The target was a TetR family transcriptional regulator from Gluconacetobacter.

Target sequence: MVSRIALTPARIVDAALAMVDKGGLRALTMRALGARLGVEAMSLYHHVRNRDELLDLLVERILSEAAADDLPASGDWQAWLRRVATRYREILRAHPALAPEIAVRPARSPAAWRQLEAGAAILREVGFSPARSFYILNTLGMFVMGHVLAETGGTLEPASETPRTGTHDEIFAFGLSAFLSGCAMMLAERPDHRQEPHACPT

Starting minibinder sequence: SAEEQKERFKRRVAEIDERARDRDLTNDERREVAEEALRLAEEILEQPDADAELIVLAARLHLIAAGAYSRI

In silico complex, binder last:
């Protein structure tokens, strides 16, 4: 007999995400997910092979939602990166139990990869080398992730909506502004940033 | 050509990604895959005309390496 509402990948992902947000990663089992959806766990395996694949899908959902904002290309590259970083921080804060999973899972969200590509294109256009463009984007991502883990305590407990505190906002704004200012200074410098060896000829 | 070089990079990335997904890799093989991914990312980023698509491929390779290391 067909259930009252057809089981779809979207319903599975929505329910799983809600469970993780409420009870952390430990709350997510295939049995508990089936119970929440009103189906036997066996029915879930027609859509996802195991819990690890389900976690990949959750990460893809989160990154797709982060990329869903159509961030205008108008303004300078610093303003654009600030908007992207701020949005990424908000998405990670909404799903703190999944933030560490995002760091090590190769998500396959075309929208997320297109947003990263847009960032790289902006940086190349203003004159950053390919390597520096990559370093800027990678470092920005690590900064936002590390900040969110610190401000949420890295908790595996239910994702209560952690109120944004003034101190955490001030630290984030300081770090982001210092980083972007440093990038701007590097853009004005000569391309050769190789350090002079301490063993310079004497 | 530049388009042929980019297609070769894409193919090499896909091959590394496929190997990295093999659940039966030994820890030594995981290290090898991660190191190969990072070397390819460096090679891509050394291309002076690398466009945004190539930079994203380098980012994917770094994530593939992180995933491989996390399983050791």
């Amino acid at each position: 007999m067909v259930s009252r509402i057809a089981l779809t990948p979207a319903r599975i992902v929505d329910a799983a995400l809600a469970m993780v947000d409420k009870g952390g990663l430990r709350a997510l089992t295939m049995r508990a997910l089936g119970a929440r959806l009103g189906v036997e766990a066996m029915s879930l395996y027609h859509h996802v092979r195991n819990r690890d694949e389900l976690l990949d899908l959750l990460v893809e959902r989160i990154l797709s939602e982060a990329a869903a904002d159509d961030l205008p290309a108008s303004g300078d590259w610093q303003a654009w990166l600030r908007r992207v970083a701020t949005r990424y921080r908000e998405i990670l804060r909404a799903h703190p139990a999944l933030a560490p999973e995002i760091a090590v899972r190769p998500a396959r969200s075309p929208a997320a990869w297109r947003q990263l590509e847009a960032g790289a294109a902006i940086l190349r256009e203003v004159g950053f080398s390919p390597a520096r463009s990559f370093y800027i984007l990678n470092t920005l991502g690590m900064f936002v992730m590390g900040h969110v883990l610190a401000e949420t305590g890295g908790t595996l407990e239910p994702a209560s909506e952690t109120p944004r505190t003034g101190t955490h906002d001030e630290i984030f704004a300081f770090g982001l502004s210092a980083f972007l200012s440093g990038c701007a200074m590097m853009l004005a410098e000569r391309p050769d940033h190789r350090q002079e060896p301490h063993a310079c000829p004497t | 050509s530049a388009e042929e070089q980019k297609e070769r990079f894409k193919r090499r990335v896909a091959e590394i990604d496929e190997r990295a997904r093999d659940r039966d890799l030994t820890n030594d093989e995981r290290r090898e895959v991660a190191e190969e991914a990072l070397r390819l990312a460096e090679e891509i980023l050394e291309q002076p005309d690398a466009d945004a698509e190539l930079i994203v491929l380098a980012a994917r390779l770094h994530l593939i390496a992180a995933g491989a290391y996390s399983r050791i």

Binding was never measured; all structures and outcomes described here were computed predictions.

The predicted binding verdict for H62L in the binder was a worsening. H62, on helix 3, had rested against target F134, whereas leucine only grazed F134 and N138. Binder A58 gained contact with F134, but this apparently did not replace the fit of the flat histidine ring. The starting design remained the running best.

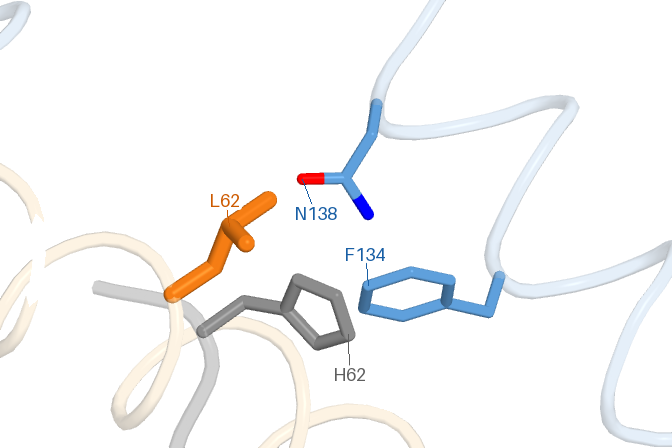
H62L beside target F134 and N138, with the old side chain gray, the new one orange and target residues blue. Only one of the repeated predictions is pictured each time, with dashes for its possible hydrogen bonds; the text follows the consensus of the predictions, so the two can differ.

When A58V was introduced, the model gave far looser binding. A58, on helix 3, had only brushed target F134, and with valine the binder could not be placed reliably. The position may have lacked room for a branched side chain.

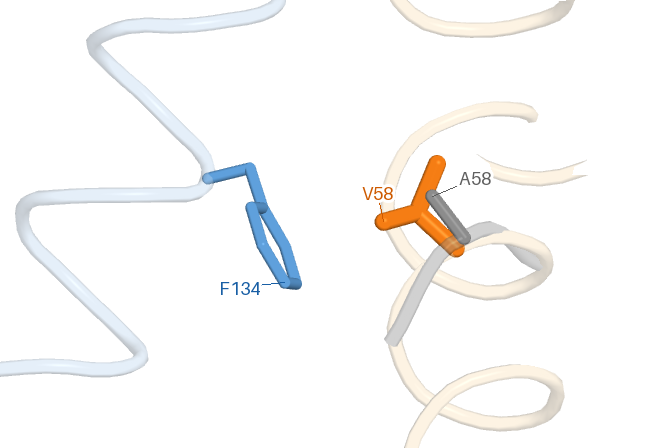
A58V overlaid on the earlier design's pose, beside target F134.

In the R21A variant, predicted recognition of the target was intact. R21, on helix 1, had sat near the likewise positive target R108, while alanine made no lasting contact. Removing that possible repulsion brought no clear benefit, and the swap was not kept.

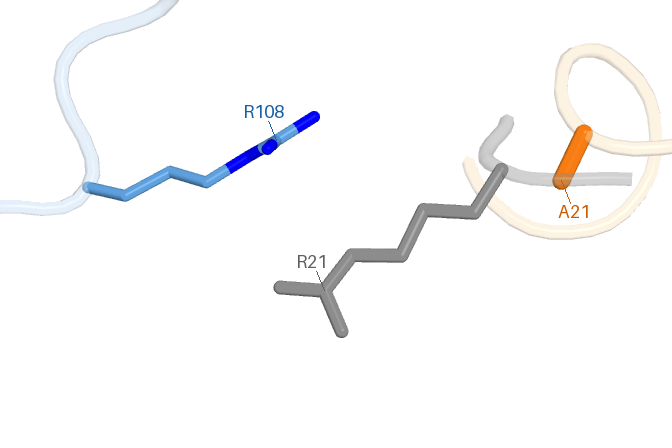
R21A beside target R108.

For I55L, the computed verdict was much weaker binding. I55, on helix 3, had nestled among target A120, R124, P130 and F134, and the variant had no dependable bound arrangement. Leucine has the same size but branches differently, suggesting that this pocket selected for shape as well as hydrophobicity.

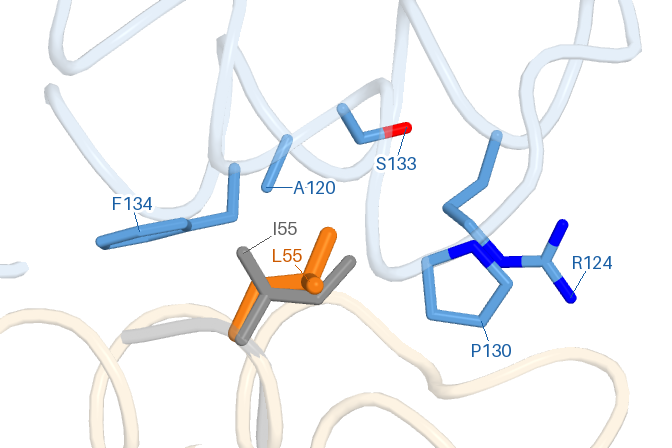
I55L overlaid on the earlier design's pose, among target A120, R124, P130, S133 and F134.

Introducing A59L led to tighter predicted binding. Alanine at this helix 3 position had touched only target F134; leucine also reached L137 and N138. Binder I55 gained contact with target S133, and binder A58 with F134. The larger side chain probably filled spare space along the target helix. This variant became the running best.

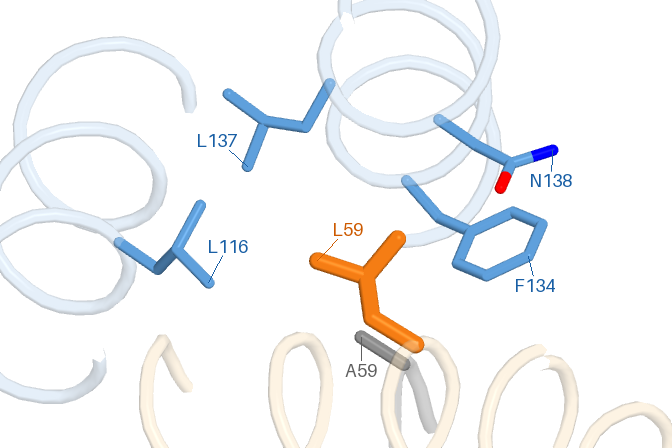
A59L among target L116, F134, L137 and N138.

In the variant combining A58S and G67M, modelled recognition was far poorer. On helix 3, A58 had lain against target F134 and G67 had skimmed target V104; afterwards, no reliable complex emerged. Either a hydroxyl beside the aromatic ring or added bulk near V104 could have been responsible. Both swaps were dropped.

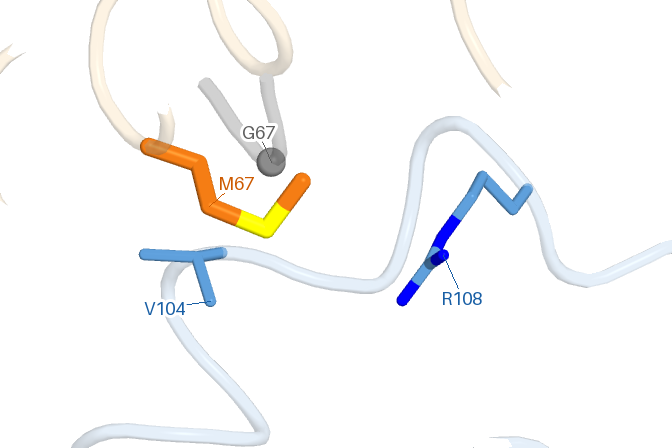
G67M near target V104 and R108.

The verdict for R21E together with E53F was steady predicted binding. In the running best, binder R21 formed a salt bridge with target D56 while lying near R108. Glutamate reversed this, pairing with R108 but facing the negative D56. On helix 3, F53 replaced a like-charge approach to target E117 with packing against W113 and E117. Gains and losses may have cancelled, and neither swap was retained.

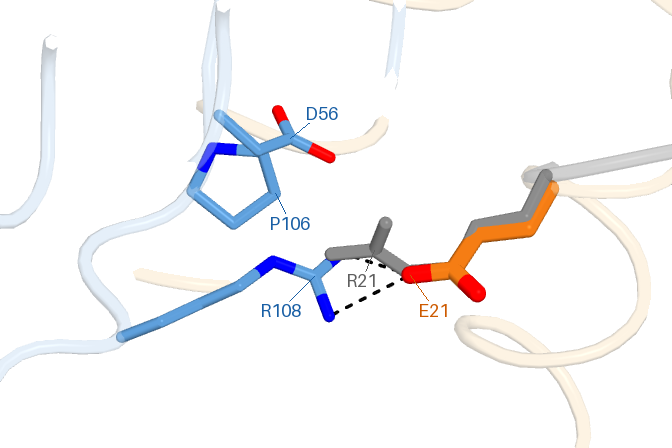
R21E near target D56, P106 and R108.

With D17E introduced, the model showed tighter binding. D17, on helix 1, had formed a salt bridge with target R108, yet the longer glutamate held no consistent target contact in this variant. The contacts therefore did not explain the gain. D17E joined A59L in the running best.

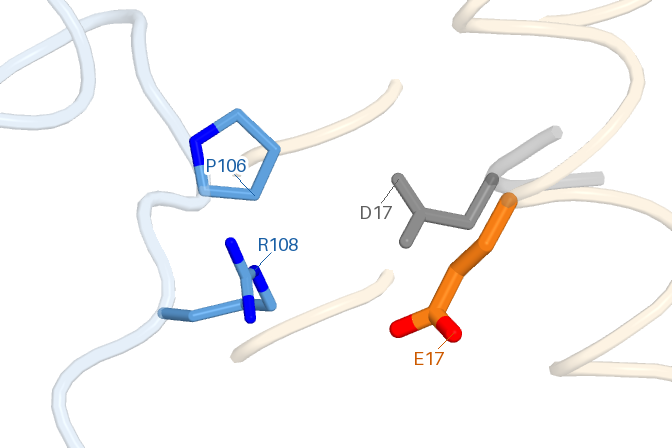
D17E near target P106 and R108.

In the A52M variant, predicted recognition was much poorer. Both residues, near the start of helix 3, lay against target E117, A120 and A121, and binder E53 lost its proximity to E117. These contacts offered no clear cause, although methionine may have crowded a close approach between the helices. Alanine stayed.

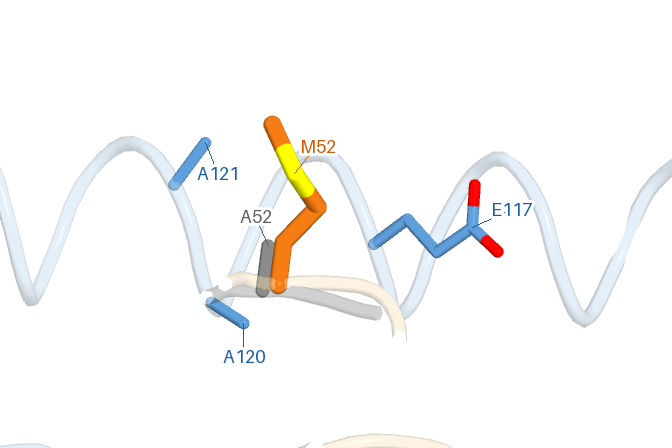
A52M against target E117, A120 and A121.

For L63F, the modelled binding verdict was little change. Leucine and phenylalanine at this helix 3 position both leaned on target P106, so the larger ring found no additional partner. The running best kept leucine.

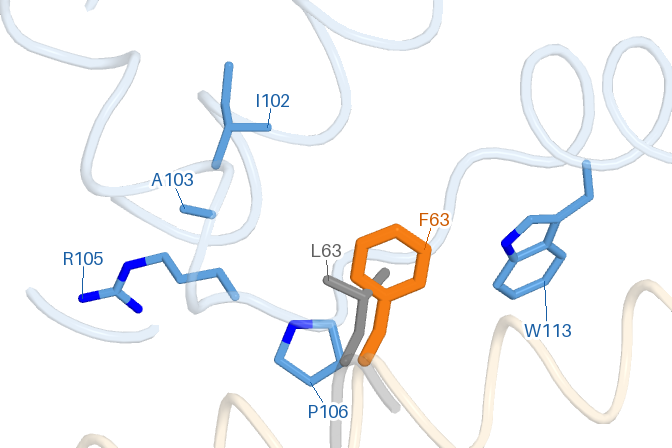
L63F near target I102, A103, R105, P106 and W113.

When R23H was introduced, predicted binding held steady. R23, in a binder loop, had made glancing contact with target N50. Histidine instead met target D52, and binder L63 picked up target R105. These additions seemed to be worth little, and the swap was set aside.

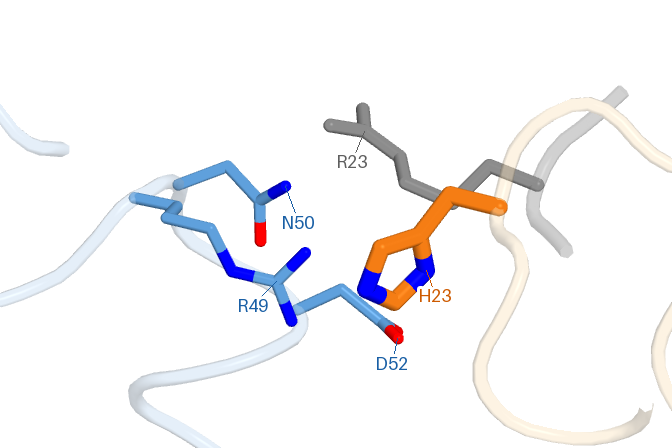
R23H near target R49, N50 and D52.

In the L59I variant, computed recognition was intact. Isoleucine preserved the packing with target F134 and L137 but lost N138, suggesting that the hydrophobic partners mattered most at this position. L59 was carried forward.

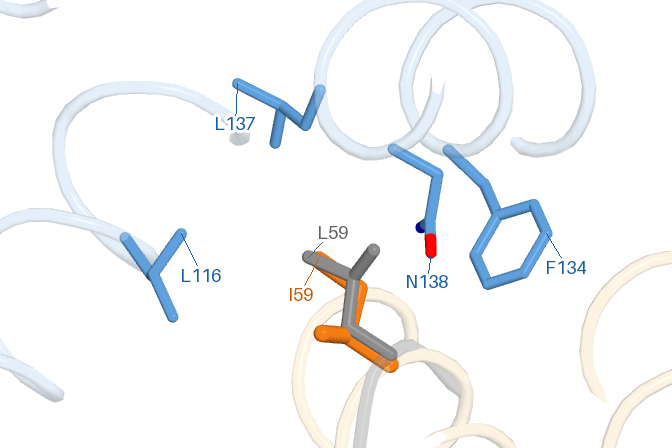
L59I among target L116, F134, L137 and N138.

The predicted verdict for R71K was essentially unchanged binding. At the end of helix 3, lysine maintained the salt bridge with target D52 and avoided arginine's approach to the positive target R105, but binder A66 lost touch with target V104. Either positive side chain appeared adequate, and R71 stayed.

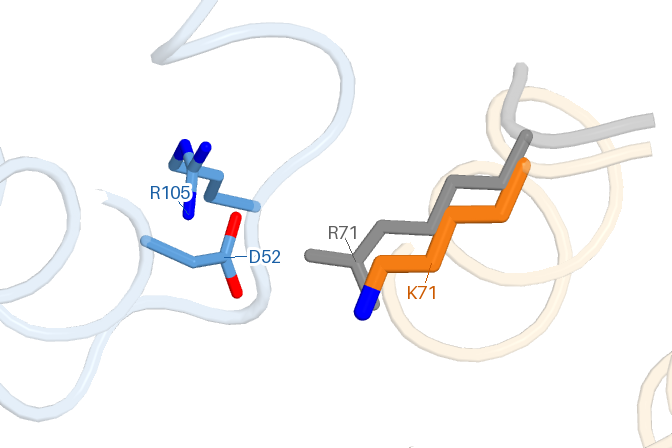
R71K beside target D52 and R105.

Introducing R60W and L63K together produced tighter modelled binding. On helix 3, R60 had contacted only target W113, whereas tryptophan also spread across target loop residues P106, A107 and R108. L63 had rested on P106; lysine lay along target V104, R105 and P106 and hydrogen-bonded to the backbone of I102 and A103. Elsewhere, binder R23 gained a salt bridge with target D52, binder L57 met W113, and binder I64 left P106.

A broad ring plausibly suited the loop surface, while lysine offered a hydrocarbon stem for packing and an amine for backbone carbonyls. Neither swap was tested alone, so the credit could not be divided. Both entered the running best.

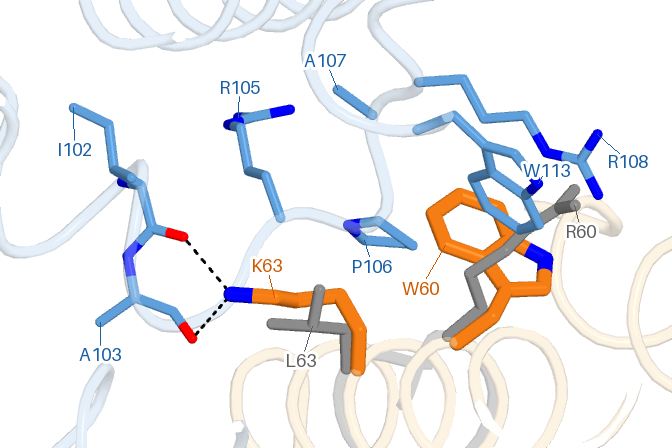
R60W and L63K among target I102, A103, R105, P106, A107, R108 and W113.

In the variant carrying E17I and H62I, predicted recognition was far poorer. In the running best, binder E17 now formed a salt bridge with target R108, and H62 still lay against target F134. With both replaced, the model found no convincing placement. The loss echoed H62L, although removal of the charge pair could also have contributed. Neither swap was kept.

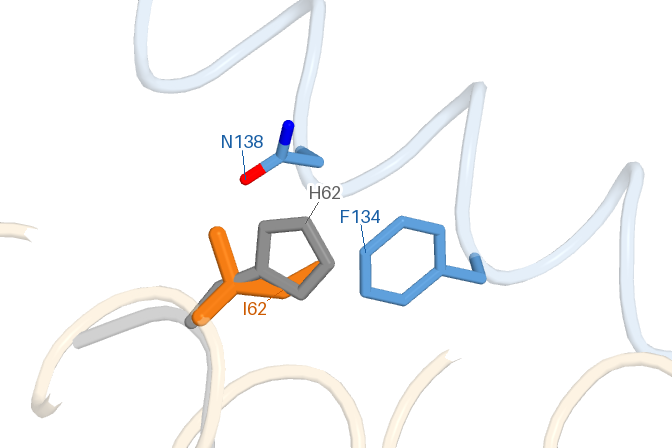
H62I overlaid on the earlier design's pose, beside target F134 and N138.

For L45I, the computed verdict was steady binding. L45, on helix 2, had packed against target A131 and F134. Isoleucine did the same, reached target Y135 and gained a hydrogen bond between its backbone and that of A131. The extra contacts brought no evident advantage, and leucine remained.

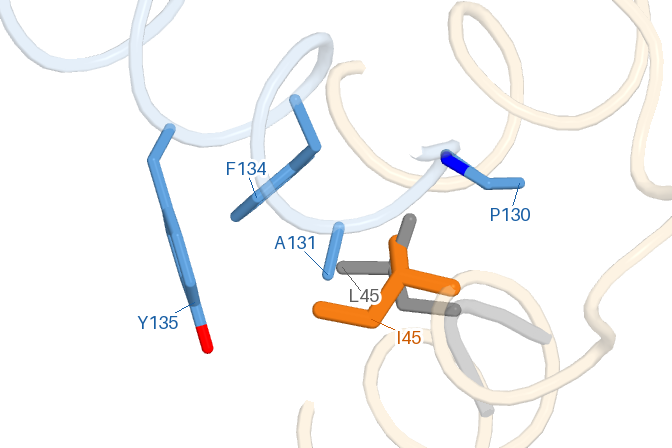
L45I near target P130, A131, F134 and Y135.

With A66S introduced, expected binding stayed about the same. A66, on helix 3, had sat against target V104, which serine scarcely reached, and binder R23 came near the positive target R49. The position seemed to tolerate a small polar residue, but the swap was not adopted.

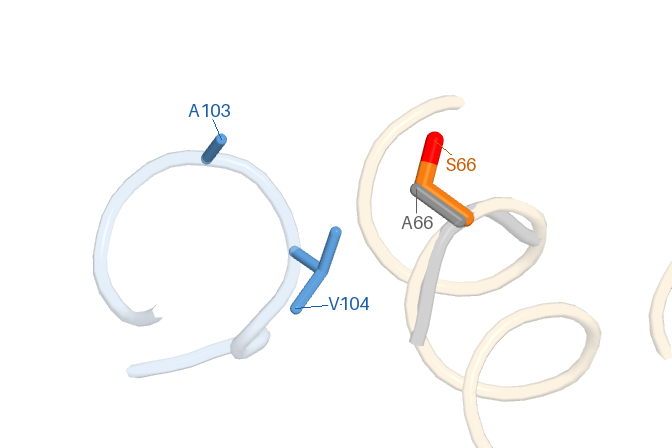
A66S beside target A103 and V104.

The overall best design carried D17E, A59L, R60W and L63K, and was predicted to bind far better than the start, with a confidently modelled interface.

Final minibinder sequence: SAEEQKERFKRRVAEIEERARDRDLTNDERREVAEEALRLAEEILEQPDADAELIVLALWLHKIAAGAYSRI

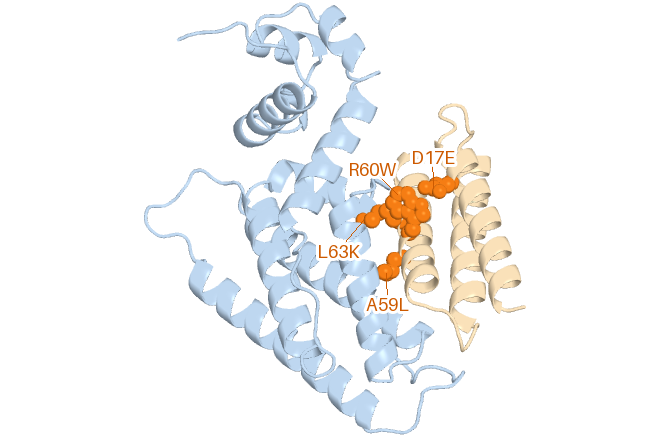
The final complex, with the target pale blue, the binder pale orange and side chains that differ from the start as orange spheres.

Overall, the predictions favored an interface carried by binder helix 3. Around target F134, they favored isoleucine at binder position 55, leucine or isoleucine at 59 and histidine at 62, supported by leucine or isoleucine at 45 on helix 2. Along the target stretch from I102 to W113, they favored binder W60 and K63 as a pair, combining aromatic packing with hydrogen bonds to the target backbone. At the edges, glutamate was preferred to aspartate at binder position 17, near target R108, and either arginine or lysine at 71 paired with target D52. Binder V56, P48, A50 and S70 also made contacts but were never varied, while the swaps tried at 21, 23, 53 and 66 made little difference.

The predictions disfavored enlarging binder A52 to methionine or A58 to valine, exchanging I55 for leucine, and replacing H62 with an aliphatic side chain. A58S, G67M and E17I appeared only in unfavorable pairs, so their individual costs remained uncertain.